# Fitting a helical minibinder to a bAvd-like domain

A surface that mixes oily and charged side chains sets a binder two tasks: cover the nonpolar groups, and give the nearby charges either partners or access to water. The site here, a mostly helical face of a bAvd-like domain-containing protein from the Patescibacteria group, has just this mixture.

The target sequence: MIDQLIIFQKIYDLYLYTHRMVARFPKAQRFLLSNALLKTNMEMIRLTVIANSKPDRRAEQKKISVNLDLFRVYVRVAKDVGFLSIKKYGVVAEKINEIGRLLNAWMRVSRL

The starting binder, 68 residues long: MSEEQKEFLKEIEEDIKLVTKFIKHAYKKYKEAKAKGSPKAEHYRKKLKMNLMYKKFLEALRKELKEQ

Modelled complex:
């Protein structure tokens, strides 16, 4: 059985990491991409809390999945435009992958 | 404060109210389960912790927005 507190903690920790990461982006160009990264992550946190307060959480889980995919795209953009090194991109990509595995396990249980 | 910032602050305030209700419910269920020695006490403890962390997060965002 997936532990919903663990997935919440991983998403919350991703937000803290992201908050530090975007602070290092060049100031002139950072507000649009930084806002996209932070807002998608905030939405995942919110959706996890809401999902854990409902008997049927499948809609929220699907929305978390969509936001995780968007977050992945925005991180890729940050790498492509030179705001993230390839090494730092790899670190955050692995954090995303871990959350994706936890989310998939959580969604599998909710189908049963 | 811009109109977008006012709307975001309103959303934060609404979520603080909502998660406060979740905290009260989870705390009540935790105490009931703990008193019975139910294995569900751990489930409610985790829900309570999650909701408390989220409320603290929202309160930090609110403070940051009001200082801008």
């Amino acid at each position: 059985m997936i532990d919903q507190l663990i997935i919440f903690q991983k998403i919350y920790d991703l937000y803290l990491y992201t908050h530090r990461m975007v602070a290092r982006f060049p100031k002139a160009q950072r507000f649009l991409l930084s806002n996209a990264l932070l807002k998608t992550n905030m939405e995942m946190i919110r959706l996890t809390v809401i999902a854990n307060s409902k008997p049927d959480r499948r809609a929220e889980q699907k929305k978390i999945s969509v936001n995780l995919d968007l977050f992945r795209v925005y991180v890729r953009v940050a790498k492509d435009v030179g705001f993230l090194s390839i090494k730092k991109y790899g670190v955050v990509a692995e954090k995303i992958n871990e959350i994706g595995r936890l989310l998939n396990a959580w969604m599998r249980v909710s189908r049963l | 404060m811009s109109e977008e910032q006012k709307e975001f602050l309103k959303e934060i305030e609404e979520d603080i109210k909502l998660v406060t209700k979740f905290i009260k419910h989870a705390y009540k269920k935790y105490k009931e389960a703990k008193a019975k020695g139910s294995p569900k006490a751990e489930h409610y403890r985790k829900k309570l912790k999650m909701n408390l962390m989220y409320k603290k997060f929202l309160e930090a965002l609110r403070k940051e927005l009001k200082e801008q």

Every structure and outcome below is a model's prediction, untested by experiment. Each step mutates the working design, the best binder so far, and is compared with it.

## 1. Positions 15 and 50

The binder's D15 forms a salt bridge with the target's R46, and its M50 rests against the target's Q4, L5, F8, V49 and N52. Do D to L at position 15 and M to I at position 50 improve predicted recognition?

No, it is about the same, so the working design stays. In a different pose, L15 lies against R46 and I50 keeps only Q4, L5 and N52. Nonpolar contact may partly replace the salt bridge.

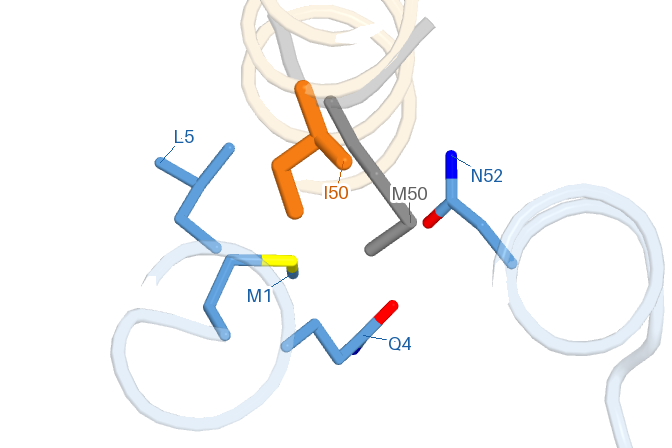
M to I at position 50 near the target's Q4, L5 and N52, with the old binder laid onto the new pose (old side chain gray, new orange, target blue). Throughout, dashed lines are the polar contacts of just the one model drawn; the text counts only contacts that most of the models share.

## 2. Positions 5 and 36

Neither Q5 nor K36 of the binder steadily touches the target. Might Q to D at position 5 and K to A at position 36 raise predicted affinity?

Yes, it improves, and this becomes the working design. Neither new residue engages the target, and the binder's L61 loosens from the target's M42, so contacts don't explain the gain. Alanine favors helices, as does aspartate near a helix's start, which may steady the binder.

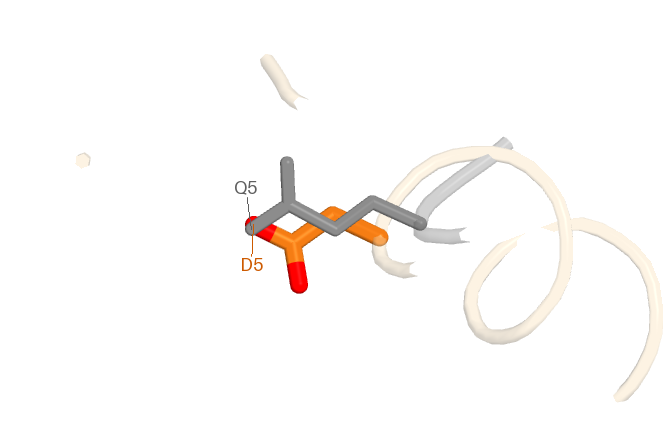
Q to D at position 5, with no target residue close enough to draw.

## 3. Positions 18 and 51

The binder's L18 grazes the target's I50, and its N51 grazes V49 and S53. Would L to V at position 18 and N to E at position 51 give us a better binder?

No, the prediction is a large setback. E51 hydrogen-bonds to S53, but V18 has no steady contact and the binder's F22 leaves V49. Valine's poorer fit in helices, or a charge beside nonpolar V49, could be responsible.

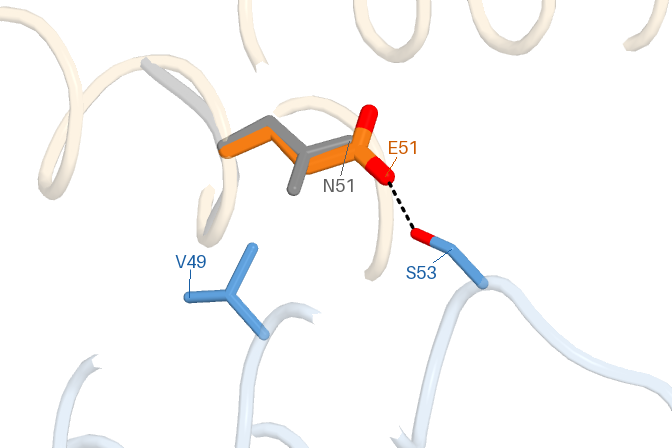
N to E at position 51, beside the target's V49 and S53.

## 4. Positions 15 and 18

The binder's D15 pairs with the target's R46, while its L18 brushes I50. Is predicted binding up, down or flat after D to R at position 15 and L to I at position 18?

Far down, with no reliable pose. Placing arginine opposite arginine plausibly turns attraction into repulsion, though the isoleucine may contribute.

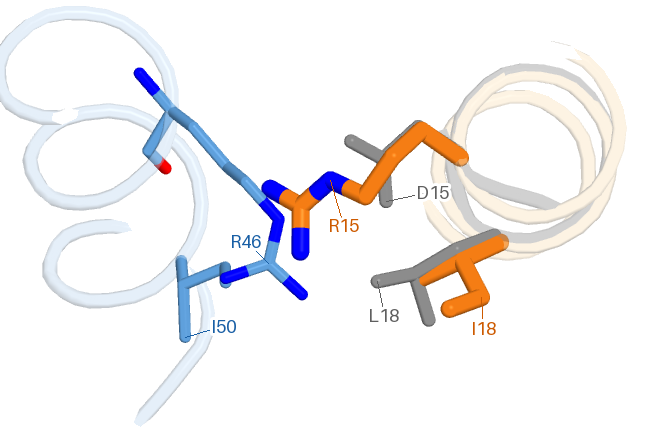
D to R at position 15 and L to I at position 18, laid onto the earlier pose by the target's R46 and I50.

## 5. Positions 22 and 49

The binder's F22 covers the target's V49, I50 and S53, and its K49 skims L5 and Q9. Do F to E at position 22 and K to R at position 49 strengthen the modelled hold?

No, it is much weaker, and the binder cannot be placed confidently. Arginine preserves the charge, so the likelier cause is glutamate replacing a ring over a largely nonpolar patch.

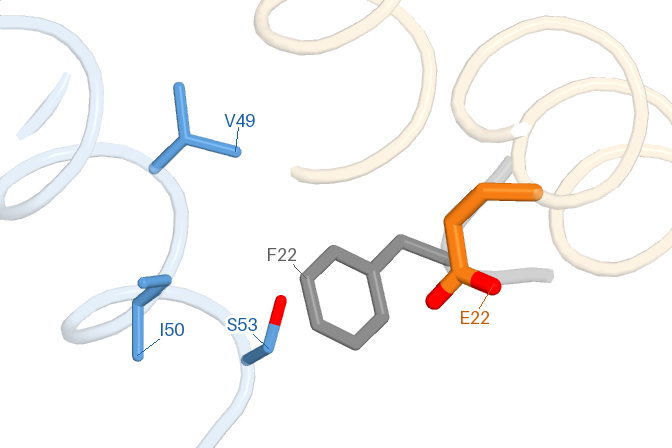
F to E at position 22, with the target's V49, I50 and S53.

## 6. Positions 8 and 57

The binder's F8 touches the target's M42, and its F57 sits among Y12, Y15, M42 and I45. Is the target predicted to be bound less tightly after F to Y at position 8 and F to I at position 57?

Yes, far less tightly. Y8 moves to the target's K39, and I57 misses I45. The binder's Y54 trades the target's F8 for M42, and its M53 picks up Y12. The original rings probably fit this patch better.

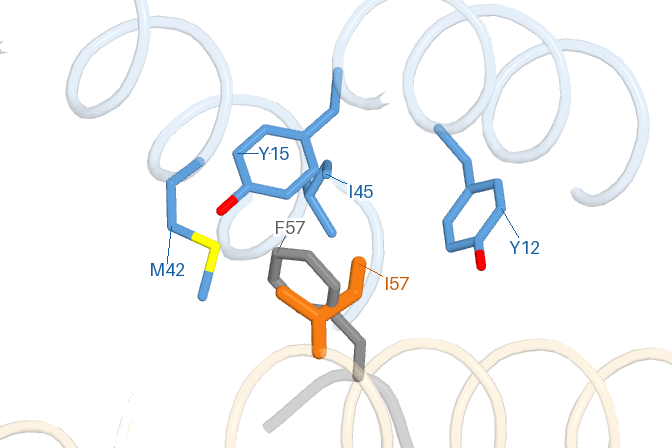
F to I at position 57, among the target's Y12, Y15, M42 and I45.

## 7. Positions 8 and 46

The binder's F8 meets the target's M42, while its K46 lies along L5 and forms a salt bridge with D3. Do F to I at position 8 and K to D at position 46 improve predicted recognition?

No, it worsens. I8 loses steady contact, D46 brings negative charge close to D3, and the binder's M50 lets go of the target's Q4 and L5. Both repulsion and lost packing probably matter.

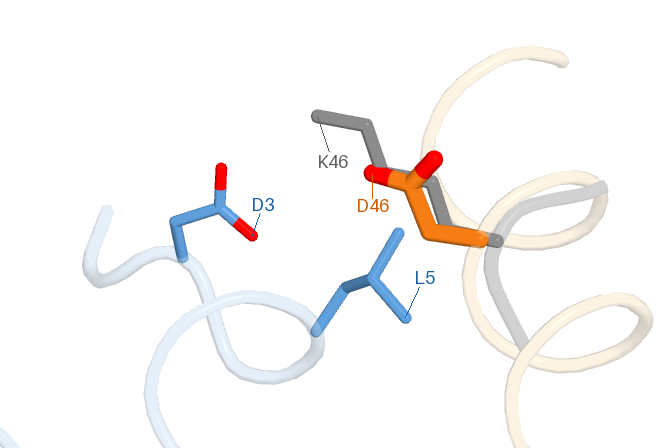
K to D at position 46, near the target's D3 and L5.

## 8. Positions 18 and 57

The binder's L18 just reaches the target's I50, and its F57 nestles against Y12, Y15, M42 and I45. Can L to F at position 18 and F to W at position 57 raise predicted affinity?

No, it drops sharply, and no dependable pose emerges. Both side chains grow, so crowding at the interface or within the binder is plausible.

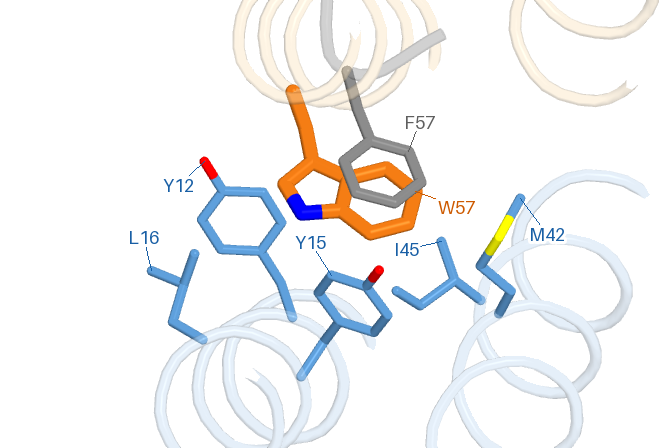
F to W at position 57, with the target's Y12, Y15, L16, M42 and I45.

## 9. Positions 49 and 54

The binder's K49 brushes the target's L5 and Q9, while its Y54 spans the target's F8, I45, R46 and V49. Would K to I at position 49 and Y to S at position 54 improve our binder?

No, a major setback is predicted, with the pose uncertain. Serine is far too small to cover what tyrosine does, making it the main suspect.

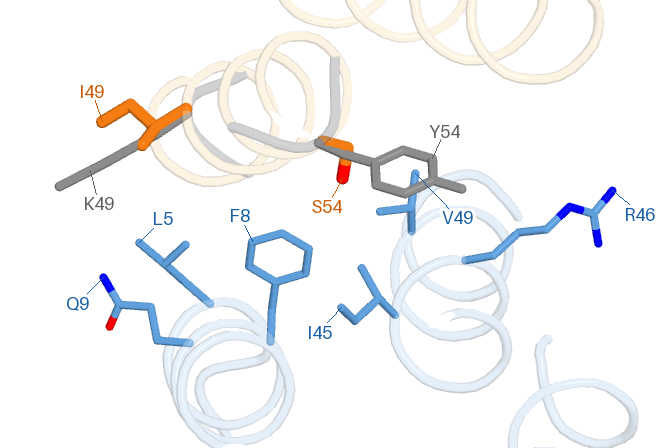
Y to S at position 54 and K to I at position 49, laid onto the earlier pose by the target's L5, F8, I45, R46 and V49.

## 10. Positions 31 and 50

The binder's K31 has no steady target partner, whereas its M50 touches the target's Q4, L5, F8, V49 and N52. Does predicted binding rise, fall or hold after K to M at position 31 and M to Q at position 50?

It falls steeply, leaving no trustworthy pose. Glutamine is near methionine in size but polar. With isoleucine tolerated in step 1, position 50 seems to favor a nonpolar side chain.

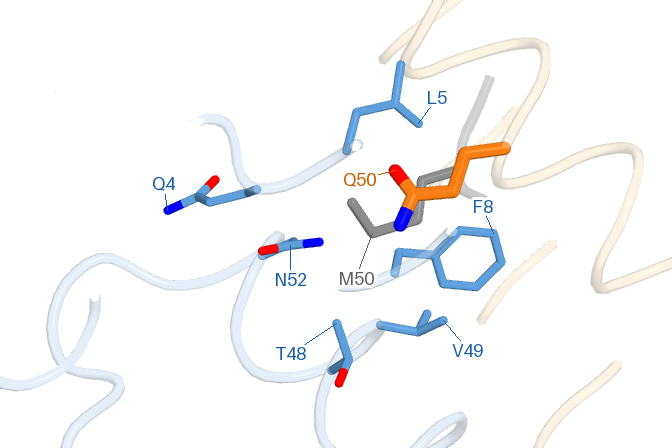
M to Q at position 50, surrounded by the target's Q4, L5, F8, V49 and N52.

## 11. Positions 15 and 46

The binder's D15 and K46 form salt bridges with the target's R46 and D3, respectively. Do D to P at position 15 and K to Y at position 46 strengthen the modelled hold?

No, it weakens greatly. The pose changes, with P15 against the target's V49 and Y46 only grazing D3 and I6. Both salt bridges vanish, and proline probably distorts the first helix.

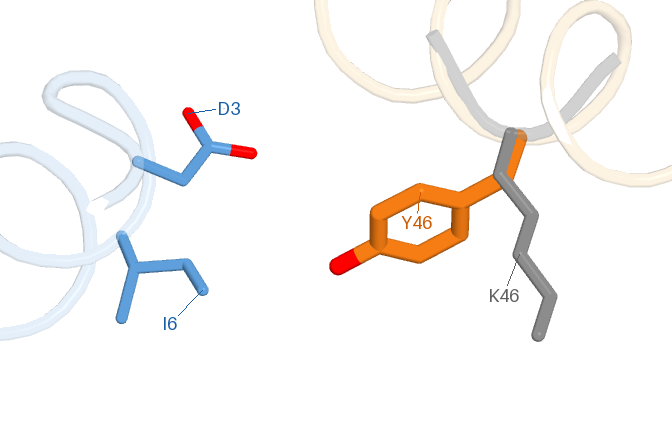
K to Y at position 46 near the target's D3 and I6, with the old binder laid onto the new pose.

## 12. Positions 51 and 61

The binder's N51 lightly touches the target's V49 and S53, and its L61 skims Y15 and M42. Is the target predicted to be held less tightly after N to F at position 51 and L to K at position 61?

No, more tightly, and both mutations join the working design. F51 settles against V49, N52 and S53, while K61 lies along M42 and hydrogen-bonds to Y15. Firmer contact at either position may outweigh a new drawback: the binder's K47 now sits near the target's positive R57.

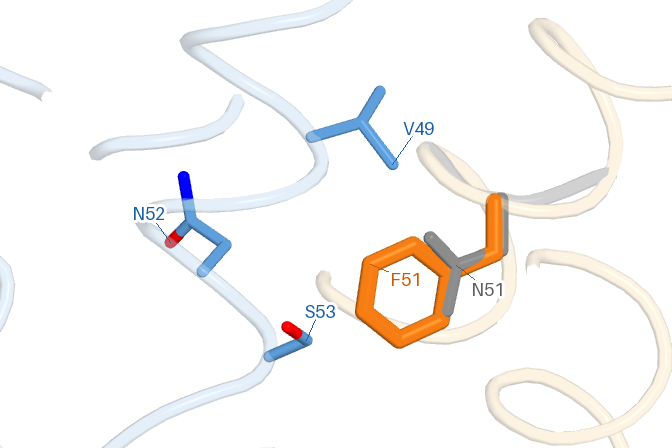
N to F at position 51, with the target's V49, N52 and S53.

## 13. Positions 17 and 43

The binder's K17 and H43 have no lasting target contacts. Do K to A at position 17 and H to M at position 43 improve predicted recognition?

No, it is essentially unaffected, and neither is kept. The replacements also stay clear of the target, which likely explains the indifference.

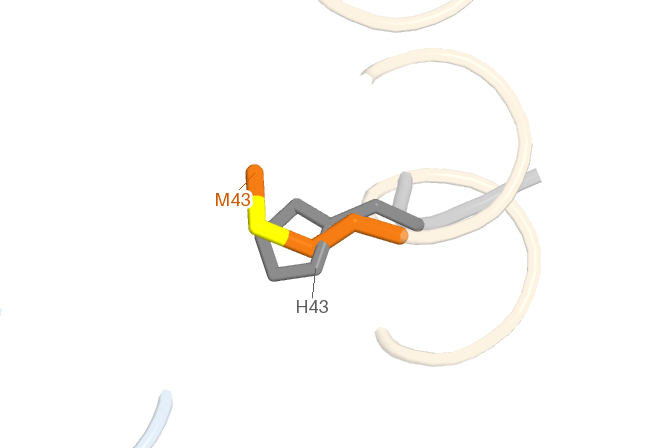
H to M at position 43, with no target residue near enough to show.

## 14. Positions 15 and 57

The binder's D15 leans on and pairs with the target's R46, and its F57 now touches Y12, Y15 and M42. Might D to N at position 15 and F to Y at position 57 raise predicted affinity?

No, it drops a long way. N15 scarcely reaches R46. Y57 hydrogen-bonds to Y15 but leaves M42, and the binder's K61 loses both of those partners. The new bond apparently cannot repay the lost salt bridge and packing.

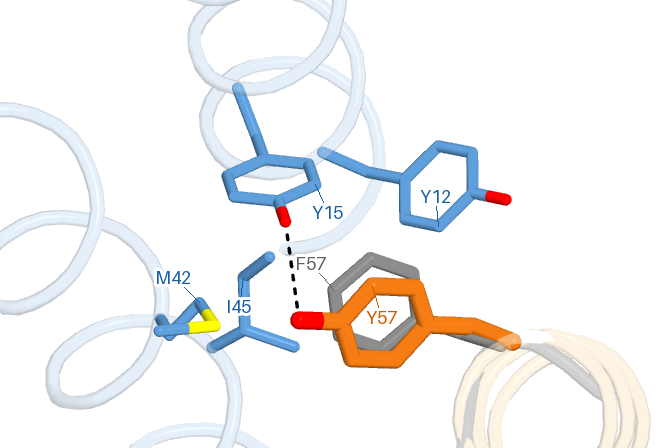
F to Y at position 57, alongside the target's Y12, Y15, M42 and I45.

## 15. Positions 15 and 57 again

The binder's D15 still faces the target's R46, and its F57 meets Y12, Y15 and M42. Would D to Q at position 15 and F to I at position 57 make a better binder?

No, the predicted setback is severe, with no convincing pose. Isoleucine at 57 also features in step 6's decline, which casts suspicion on losing the ring, though the lost charge may count too.

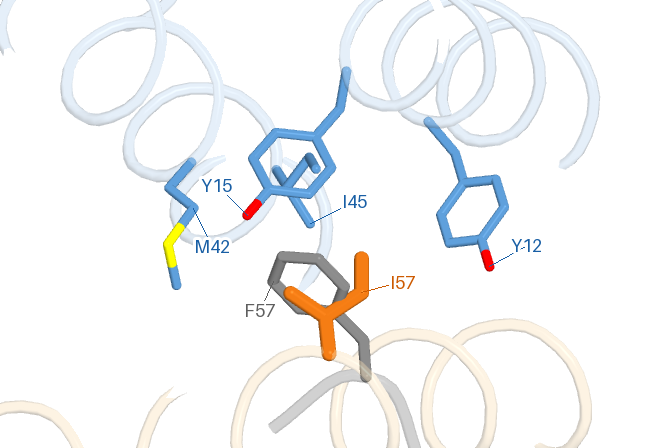
F to I at position 57, shown with the target's Y12, Y15, M42 and I45.

## 16. Positions 8 and 49

The binder's F8 rests on the target's M42, and its K49 grazes L5 and Q9. Is predicted binding up, down or flat after F to L at position 8 and K to E at position 49?

Down. E49 settles against L5, but L8 has no steady contact and the binder's K61 loses its hydrogen bond to the target's Y15. Like isoleucine, leucine may be too short to reach M42.

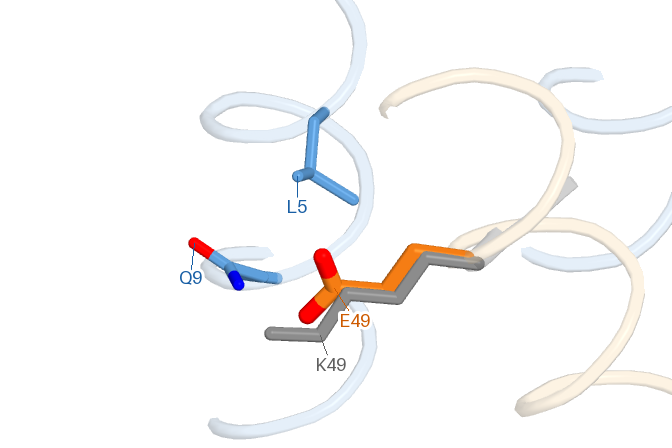
K to E at position 49, next to the target's L5 and Q9.

## 17. Positions 17 and 60

Neither K17 nor A60 of the binder consistently meets the target. Do K to A at position 17 and A to T at position 60 strengthen the modelled hold?

No, it stays roughly level, and the working design stands. Neither replacement finds a partner, again suggesting latitude at position 17.

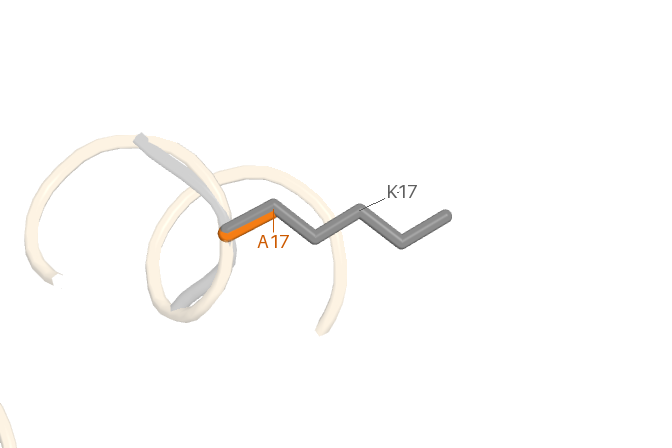
K to A at position 17, with no target residue within drawing range.

## 18. Positions 47 and 61

The binder's K47 hydrogen-bonds to the backbone of the target's N52 and sits near R57, while its K61 bonds to Y15 and touches M42. Is the target predicted to be bound less tightly after K to S at position 47 and K to R at position 61?

No, about equally tightly, so neither is adopted. S47 bonds to N52 without the like charge near R57, and R61 rests on Y15 without a hydrogen bond. The binder's M53 and F57 pick up the target's Y12 and I45, respectively. Gains and losses may cancel.

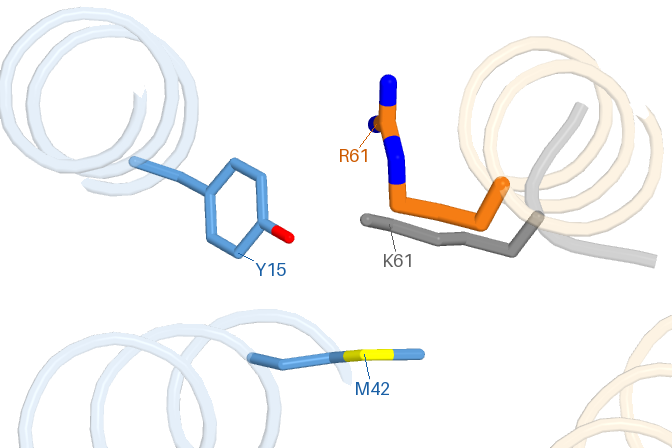
K to R at position 61, by the target's Y15 and M42.

## What this target wants

The best design comes from step 12, has a confidently modelled interface and is predicted to outperform the start. It carries Q to D at position 5, K to A at position 36, N to F at position 51 and L to K at position 61.

The final sequence: MSEEDKEFLKEIEEDIKLVTKFIKHAYKKYKEAKAAGSPKAEHYRKKLKMFLMYKKFLEAKRKELKEQ

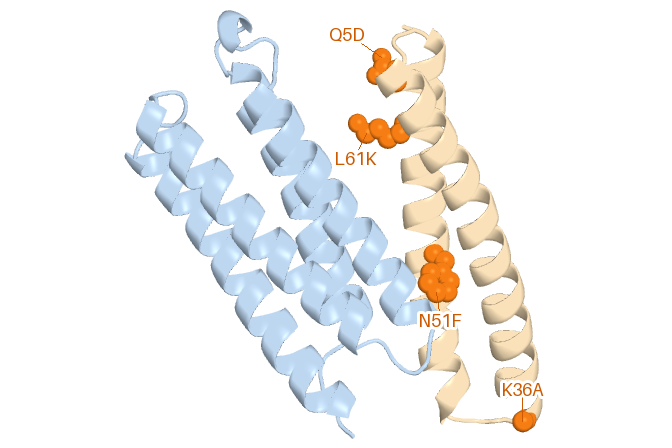
The final complex, with the target pale blue, the binder pale orange and side chains changed from the start as orange spheres.

Because mutations come in pairs, each position's preference is an inference. The predictions favor a nonpolar center: binder M50 and Y54 over the target's F8 and V49, binder F8 and F57 against M42, and binder F22 and F51 beside V49 and S53. Every variant replacing the binder's F8, L18 or F57 fares worse, even with similar side chains.

Around that center, they favor binder K46 opposite the target's D3, binder D15 opposite R46, and a long basic side chain at position 61 beside Y15. The D15 salt bridge looks useful but replaceable, since one leucine variant holds level in another pose.

The things to avoid are like charges facing the target's D3 or R46, proline within a helix, small or polar substitutes in the nonpolar center, and hydrogen bonds gained at the expense of packing.